Student: The target is small ribosomal subunit protein bS16 from Chloroflexus aggregans: MVKIRLRRTGKTKQPSYRIVVADSRSPRDGKFIETIGYYLPTRQPKVLEVNADRARYWLGVGAQPTDVVVKLLKRVNILDEQGKVVAES

The starting nanobody is: EVQLVESGGGLVQPGGSLTLSCAASGSLSSLYAVAWYRQAPGKKRELVAGINSRGSPIYMDSVKGRFTISRDNAKNSVYLQMNSLRAEDTAVYYCAAVSRGEYGLSYWGQGTLVTVSS

Backbone model:
Amino acid sequence: MVKIRLRRTGKTKQPSYRIVVADSRSPRDGKFIETIGYYLPTRQPKVLEVNADRARYWLGVGAQPTDVVVKLLKRVNILDEQGKVVAES
Amino acid sequence: EVQLVESGGGLVQPGGSLTLSCAASGSLSSLYAVAWYRQAPGKKRELVAGINSRGSPIYMDSVKGRFTISRDNAKNSVYLQMNSLRAEDTAVYYCAAVSRGEYGLSYWGQGTLVTVSS
């Protein structure tokens, strides 16, 4: 199935991640369909950027976020505390 | 609530074409996106193509360039034009959707069978 997951892009000392849409049959660090955001957890403050329109689109066609991605989407208010997509205006 | 009804499936030779239709009982504008899924025998249901409320399409690599998804709000319908069909496209095709403000597909049609066989 289609997943929304983290893809590591940083080096060992400074891990960074893309938030990507990928087919679950692809290796985690292999090919992906689309990058929808970035997560830099070792920065102060932590950097988290998500393209809300693309995230909502992929969620709306049934893409499945991993548990970690669900937490990140809640942090940027794309998902509410109940895990539902926050409506666009 | 929304009910979805697929039609247009059938038997077709490899290289042939079919157009699938998904008629909605409620307004398509109340849906965040509409997706076509398919399930081949012994396999999990998989995404084929989707179209959002703005008419922007997505396609999985396996069908890109061969299938075209479109929507007609006046007819309250979504279409999947399938060209250059292959044996591996044989499956039951489902139309699916989710309400605005949700994720995880909430509405499914009953499916329409597409068989590609020489």

How does it sit?

Tutor: It centres on a target helix. Binder Gly50, Asn52, Ser56 and Ile58 in CDR2 make backbone hydrogen bonds to target Tyr57, while Ala35, Val98 and Leu105 cover target Gly60 to Gly62. Numbering is sequential along each chain. These structures and binding effects may be believable, but they are computed, not measured.

Student: What about changing binder isoleucine 51 to tryptophan and glutamate 102 to methionine?

Tutor: The modelled interaction gets much weaker, with no reliable placement. The originals only graze target Tyr57 and Val85, so added bulk may matter more than lost contacts.

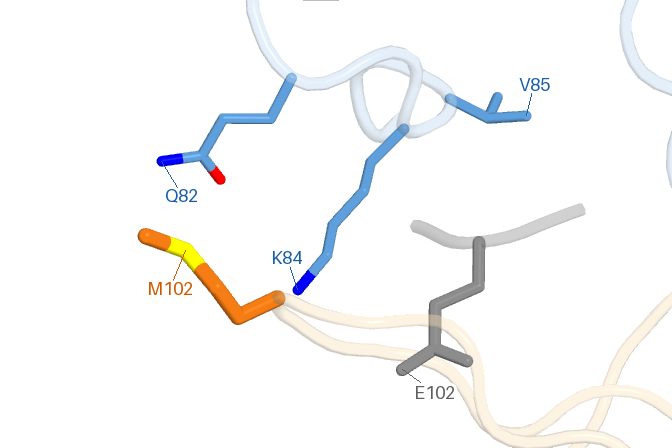
Glutamate 102 to methionine near target Val85, with the old side chain gray, the new orange and target residues blue. The close-ups each come from a single predicted structure, whose polar contacts are dashed; the text follows the consensus of the predictions, so the two can differ.

Student: Glycine 50 to valine and serine 56 to tyrosine?

Tutor: They are predicted to weaken binding greatly. Both originals bond to target Tyr57 through their backbones, and larger side chains may crowd it.

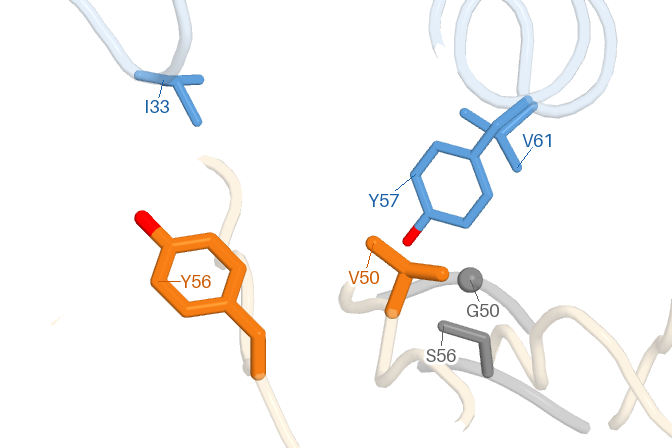
Glycine 50 to valine and serine 56 to tyrosine around target Tyr57.

Student: Asparagine 52 to lysine, glycine 101 to tyrosine and leucine 105 to tyrosine?

Tutor: Predicted binding weakens sharply. Asn52 normally rests against target Tyr57, and Leu105 against target Val61 and Gly62. Either patch could be disturbed.

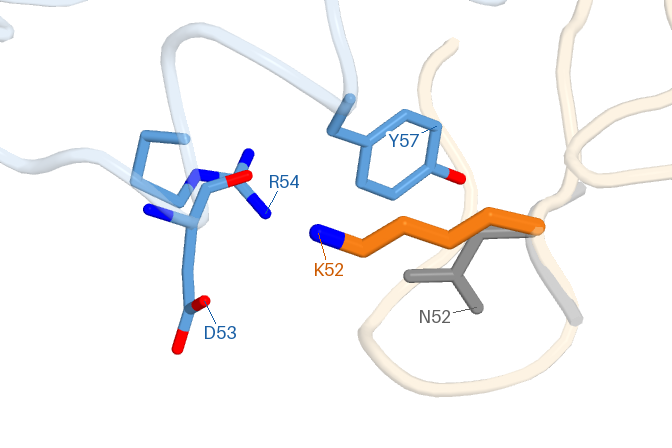
Asparagine 52 to lysine beside target Arg54 and Tyr57.

Student: Valine 98 to serine and arginine 100 to tyrosine?

Tutor: The modelled interaction gets stronger, and this candidate becomes the working design. Ser98 keeps valine's contact with target Gly60 and adds a hydrogen bond to its backbone, while binder Gly104 gains a backbone bond with target Leu59. Neither residue at 100 makes lasting contact, so the new bonds may explain the gain, though neither change is isolated.

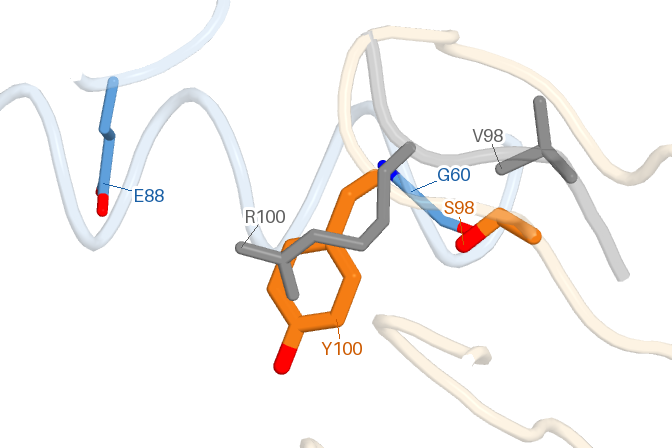
Valine 98 to serine and arginine 100 to tyrosine, with target Gly60 and Glu88.

Student: Isoleucine 51 to threonine and tyrosine 103 to leucine?

Tutor: These are predicted to weaken binding. Tyr103 reaches target Leu59, Leu79 and Val85, but the smaller leucine keeps only Leu59. Binder positions 51 and 52 also lose their backbone bonds to target Tyr57.

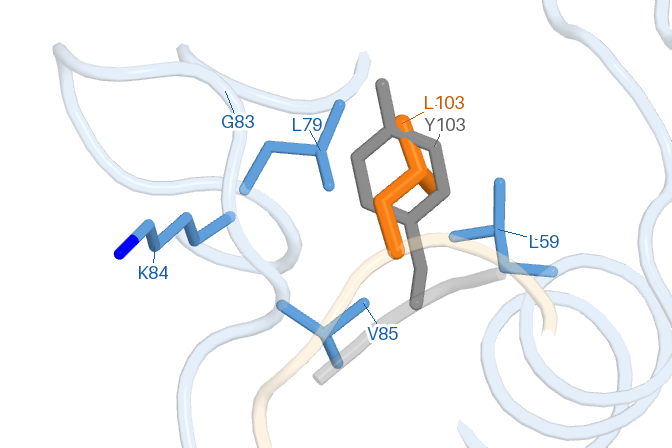
Tyrosine 103 to leucine near target Leu59, Leu79 and Val85.

Student: Tyrosine 32 to arginine, alanine 33 to lysine and glycine 101 to alanine?

Tutor: The modelled interaction gets far weaker. Tyr32 lies against target Arg56 and Tyr57, and Ala33 against target Gly60. Long, positive replacements may fit poorly near that arginine.

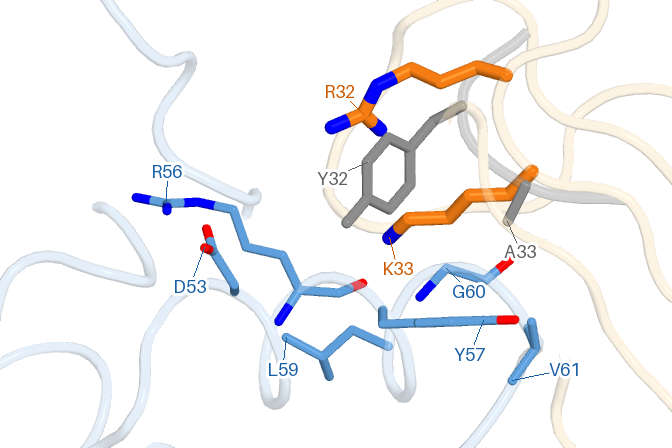
Tyrosine 32 to arginine and alanine 33 to lysine near target Arg56 and Gly60.

Student: Isoleucine 58 to leucine and glutamate 102 to tyrosine?

Tutor: Predicted binding weakens, and the contacts don't show why. Leu58 still meets target Tyr57, Trp58 and Val61, even adding a backbone bond, while position 102 stays peripheral.

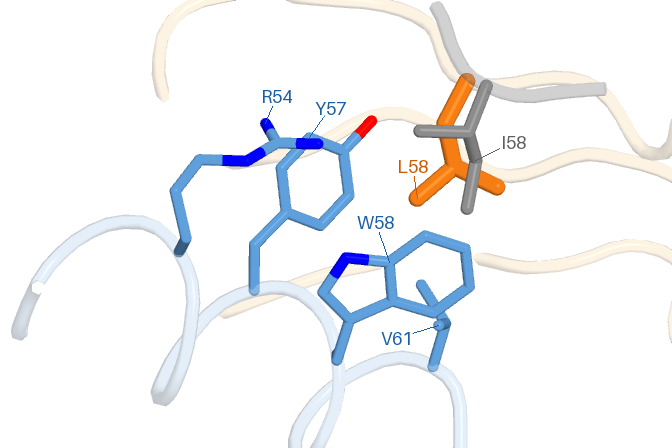
Isoleucine 58 to leucine beside target Tyr57, Trp58 and Val61.

Student: Glycine 50 to phenylalanine, serine 56 to glutamine and glycine 101 to leucine?

Tutor: This set is predicted to weaken binding severely. No dependable complex emerges, perhaps because positions 50 and 56 must be small for their backbones to reach target Tyr57.

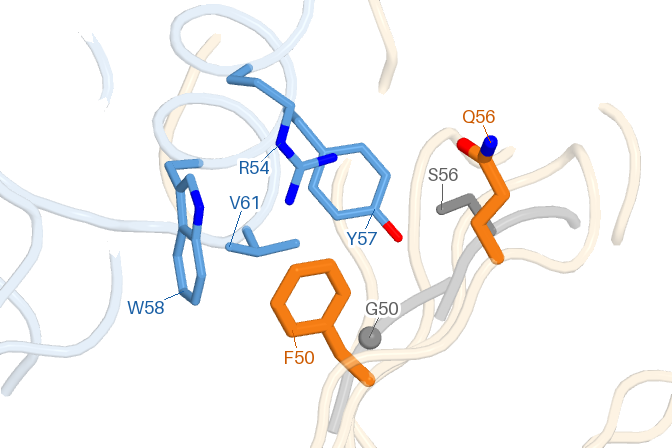
Glycine 50 to phenylalanine and serine 56 to glutamine around target Tyr57.

Student: Serine 56 to methionine and leucine 105 to aspartate?

Tutor: The modelled interaction gets much weaker. Besides enlarging position 56, this puts a charge where leucine covers target Val61 and Gly62, probably a costly place to bury one.

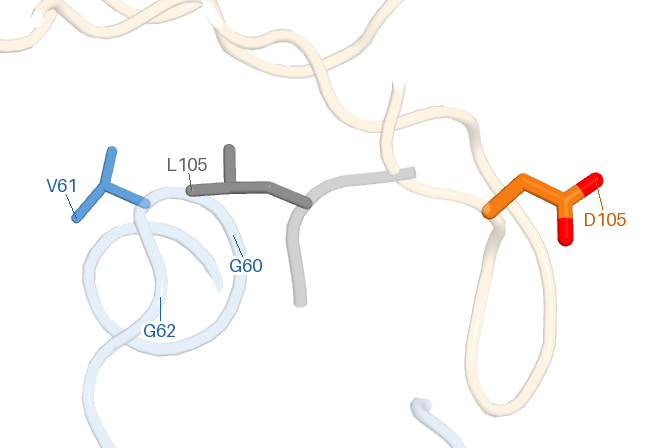
Leucine 105 to aspartate beside target Val61 and Gly62.

Student: Alanine 33 to tyrosine, isoleucine 51 to tyrosine and isoleucine 58 to tryptophan?

Tutor: Binding is predicted to weaken greatly. The originals already fit against the target helix, which probably leaves too little room for three aromatic side chains.

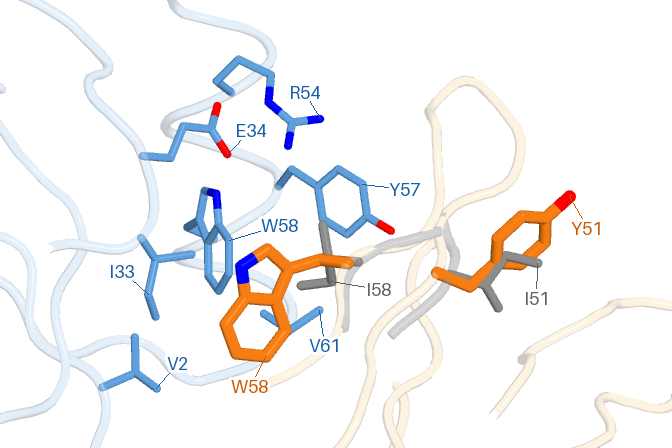
Isoleucine 51 to tyrosine and isoleucine 58 to tryptophan near target Tyr57 and Trp58.

Student: Arginine 54 to tyrosine, serine 98 to threonine and glycine 104 to arginine?

Tutor: Together they are predicted to strengthen binding, and all enter the working design. Thr98 keeps the bond to target Gly60. Position 54 loses a salt bridge with target Asp53, and 104 its bond to target Leu59. New contacts may compensate: binder Ser56 bonds to target Arg54, Ala33 meets target Tyr57, and Tyr103 trades target Leu59 for Arg56.

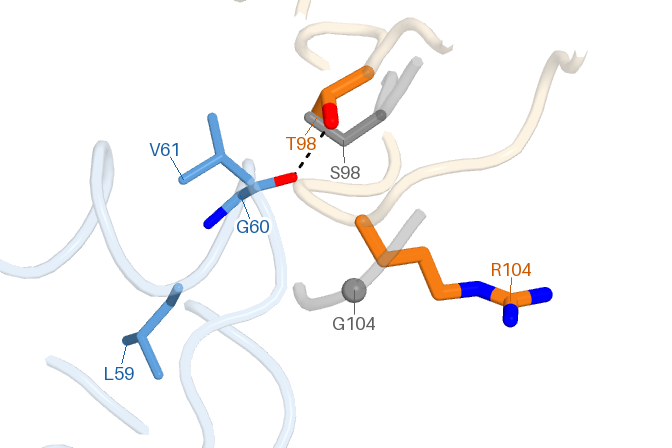
Serine 98 to threonine and glycine 104 to arginine near target Leu59 and Gly60.

Student: Tyrosine 32 to isoleucine, proline 57 to alanine and tyrosine 103 to aspartate?

Tutor: The modelled interaction gets far weaker. Both tyrosines lean on target Arg56, and Tyr32 bonds to target Tyr57's backbone. The shorter replacements probably cannot supply those contacts.

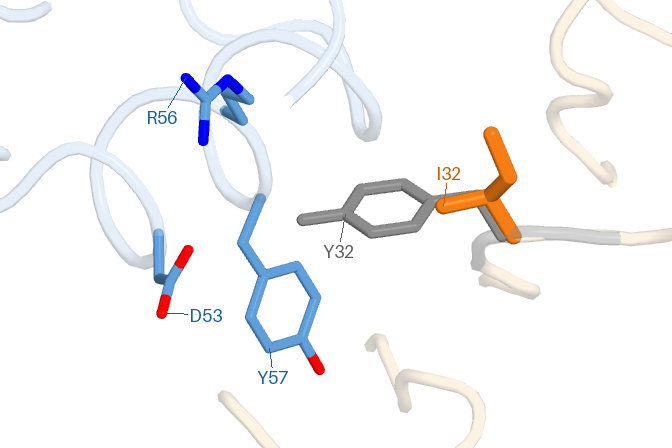
Tyrosine 32 to isoleucine beside target Arg56 and Tyr57.

Student: Tyrosine 32 to glutamine, serine 56 to glutamate and isoleucine 58 to threonine?

Tutor: Predicted binding weakens steeply. All three originals touch target Tyr57, and more polar replacements may leave its ring poorly covered.

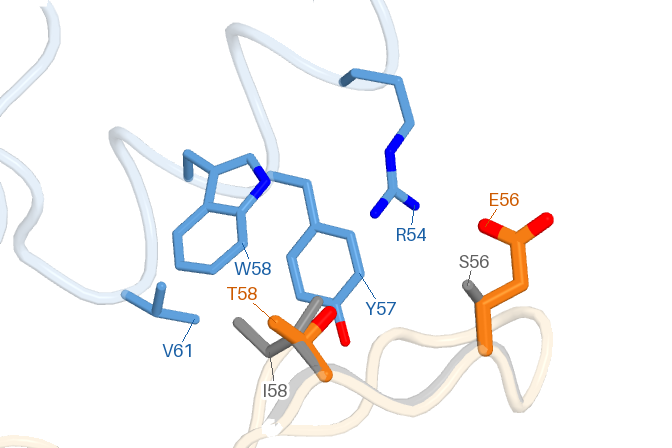
Serine 56 to glutamate and isoleucine 58 to threonine around target Tyr57.

Student: Alanine 33 to isoleucine, isoleucine 51 to leucine and arginine 104 to serine?

Tutor: Much weaker binding is predicted. Arg104 only brushes target Gly60, so reshaping positions 33 and 51, both contacting target Tyr57, is a plausible cause.

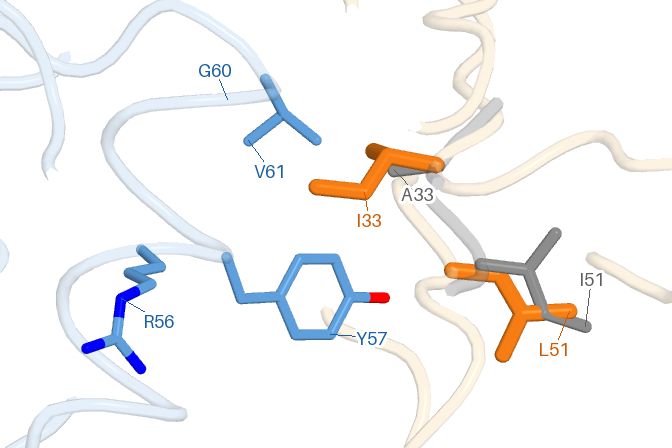
Alanine 33 to isoleucine and isoleucine 51 to leucine near target Tyr57 and Gly60.

Student: Isoleucine 51 to phenylalanine, proline 57 to leucine and leucine 105 to isoleucine?

Tutor: The modelled interaction gets much weaker. Ile51 bonds to target Tyr57, Pro57 grazes it, and Leu105 covers target Val61. All stay nonpolar, suggesting a problem of shape.

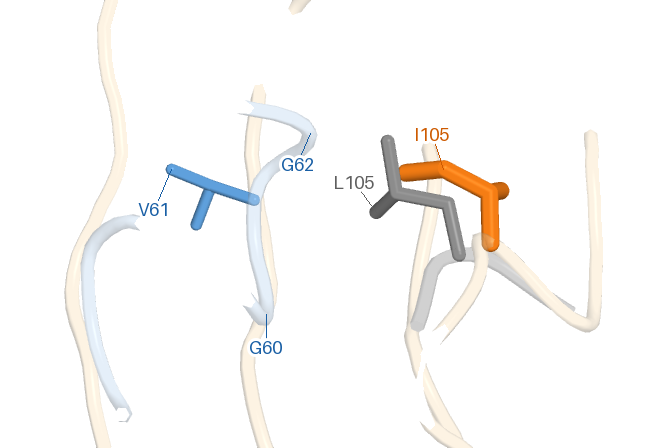
Leucine 105 to isoleucine beside target Val61.

Student: Serine 56 to arginine, threonine 98 to glutamine and tyrosine 103 to valine?

Tutor: They are predicted to weaken binding sharply. Arginine may repel target Arg54, glutamine may overshoot the bond to target Gly60, and valine offers less surface to target Val85.

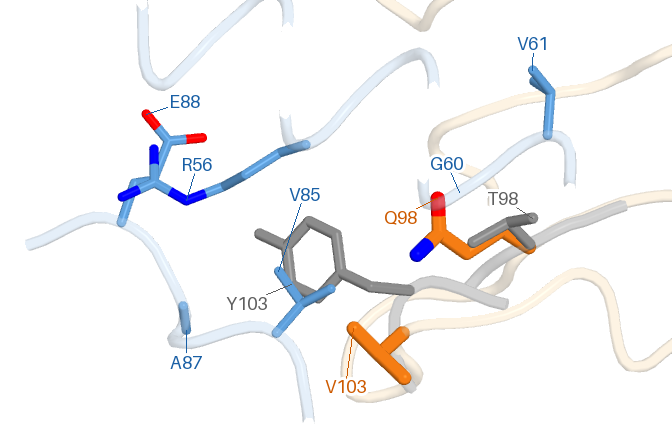
Threonine 98 to glutamine and tyrosine 103 to valine near target Gly60 and Val85.

Student: Tyrosine 54 to serine, threonine 98 to alanine and glutamate 102 to glutamine?

Tutor: The modelled interaction gets stronger, so the working design takes all three. Ala98 still touches target Gly60 without the hydrogen bond, position 54 stays unengaged, and Gln102 now skims target Lys84 and Val85. The binder shifts, moving Tyr32 and Ala33 from target Tyr57 onto Gly60, which may improve the fit.

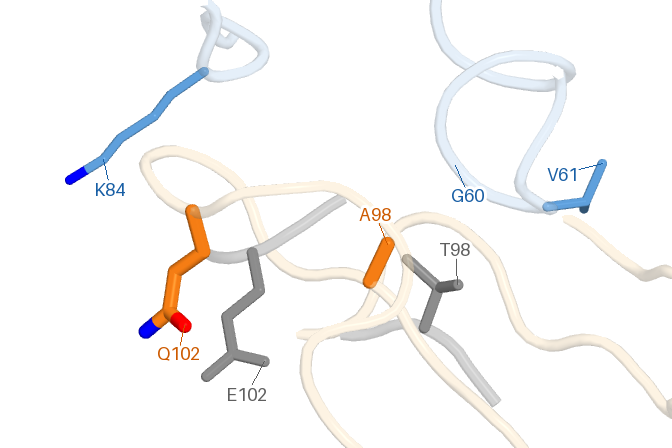
Threonine 98 to alanine and glutamate 102 to glutamine, with target Gly60 and Lys84.

Student: Tyrosine 100 to isoleucine and leucine 105 to tyrosine?

Tutor: Binding is predicted to weaken greatly. In the working design, Tyr100 now spans target Arg56 and Val85 to Ala87. Isoleucine probably covers less, while tyrosine at 105 may crowd target Val61 and Gly62.

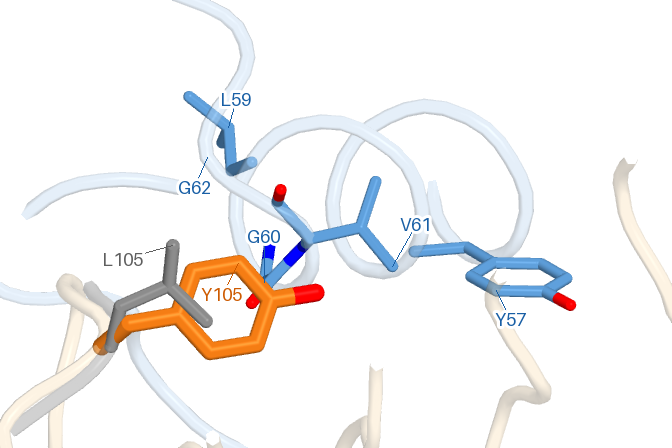
Leucine 105 to tyrosine beside target Val61 and Gly62.

Student: Which candidate is best overall?

Tutor: The one carrying Ser54, Ala98, Tyr100, Gln102 and Arg104, whose confidently modelled interaction is far stronger than the starting design's: EVQLVESGGGLVQPGGSLTLSCAASGSLSSLYAVAWYRQAPGKKRELVAGINSSGSPIYMDSVKGRFTISRDNAKNSVYLQMNSLRAEDTAVYYCAAASYGQYRLSYWGQGTLVTVSS

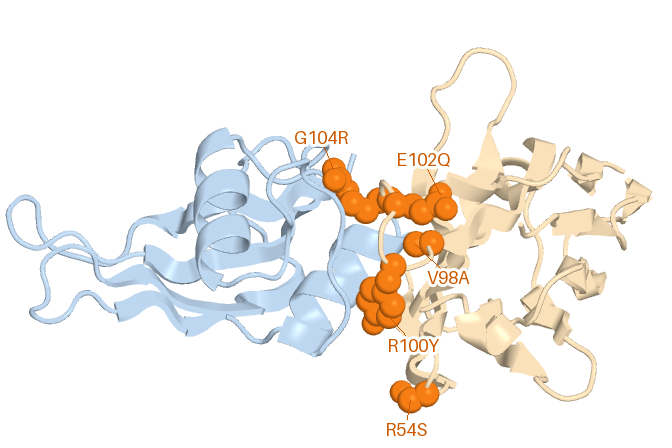
The final complex, with the target pale blue, the binder pale orange and changed side chains as orange spheres.

Student: What does this target want from a binder?

Tutor: The predictions favor a CDR2 whose backbone surrounds target Tyr57, with small Gly50 and Ser56 alongside Ile51, Asn52 and Ile58. Over target Gly60 to Gly62, they favor alanines at 33 and 35, leucine at 105 and a small residue at 98, whose hydrogen bond is optional.

Binder Tyr32 and Tyr100 supply rings against target Arg56 and Val85, while Tyr103 meets target Lys84 and Arg104 meets target Leu59. In the framework, which no candidate varies, Tyr37 bonds to target Val61 and Glu46 pairs with target Arg25.

The predictions disfavor bulk at binder positions 33, 50 and 56, replacing Ile51, Ile58 or Leu105, and removing the contacting tyrosines. Since every candidate combines changes, these individual preferences remain inferences.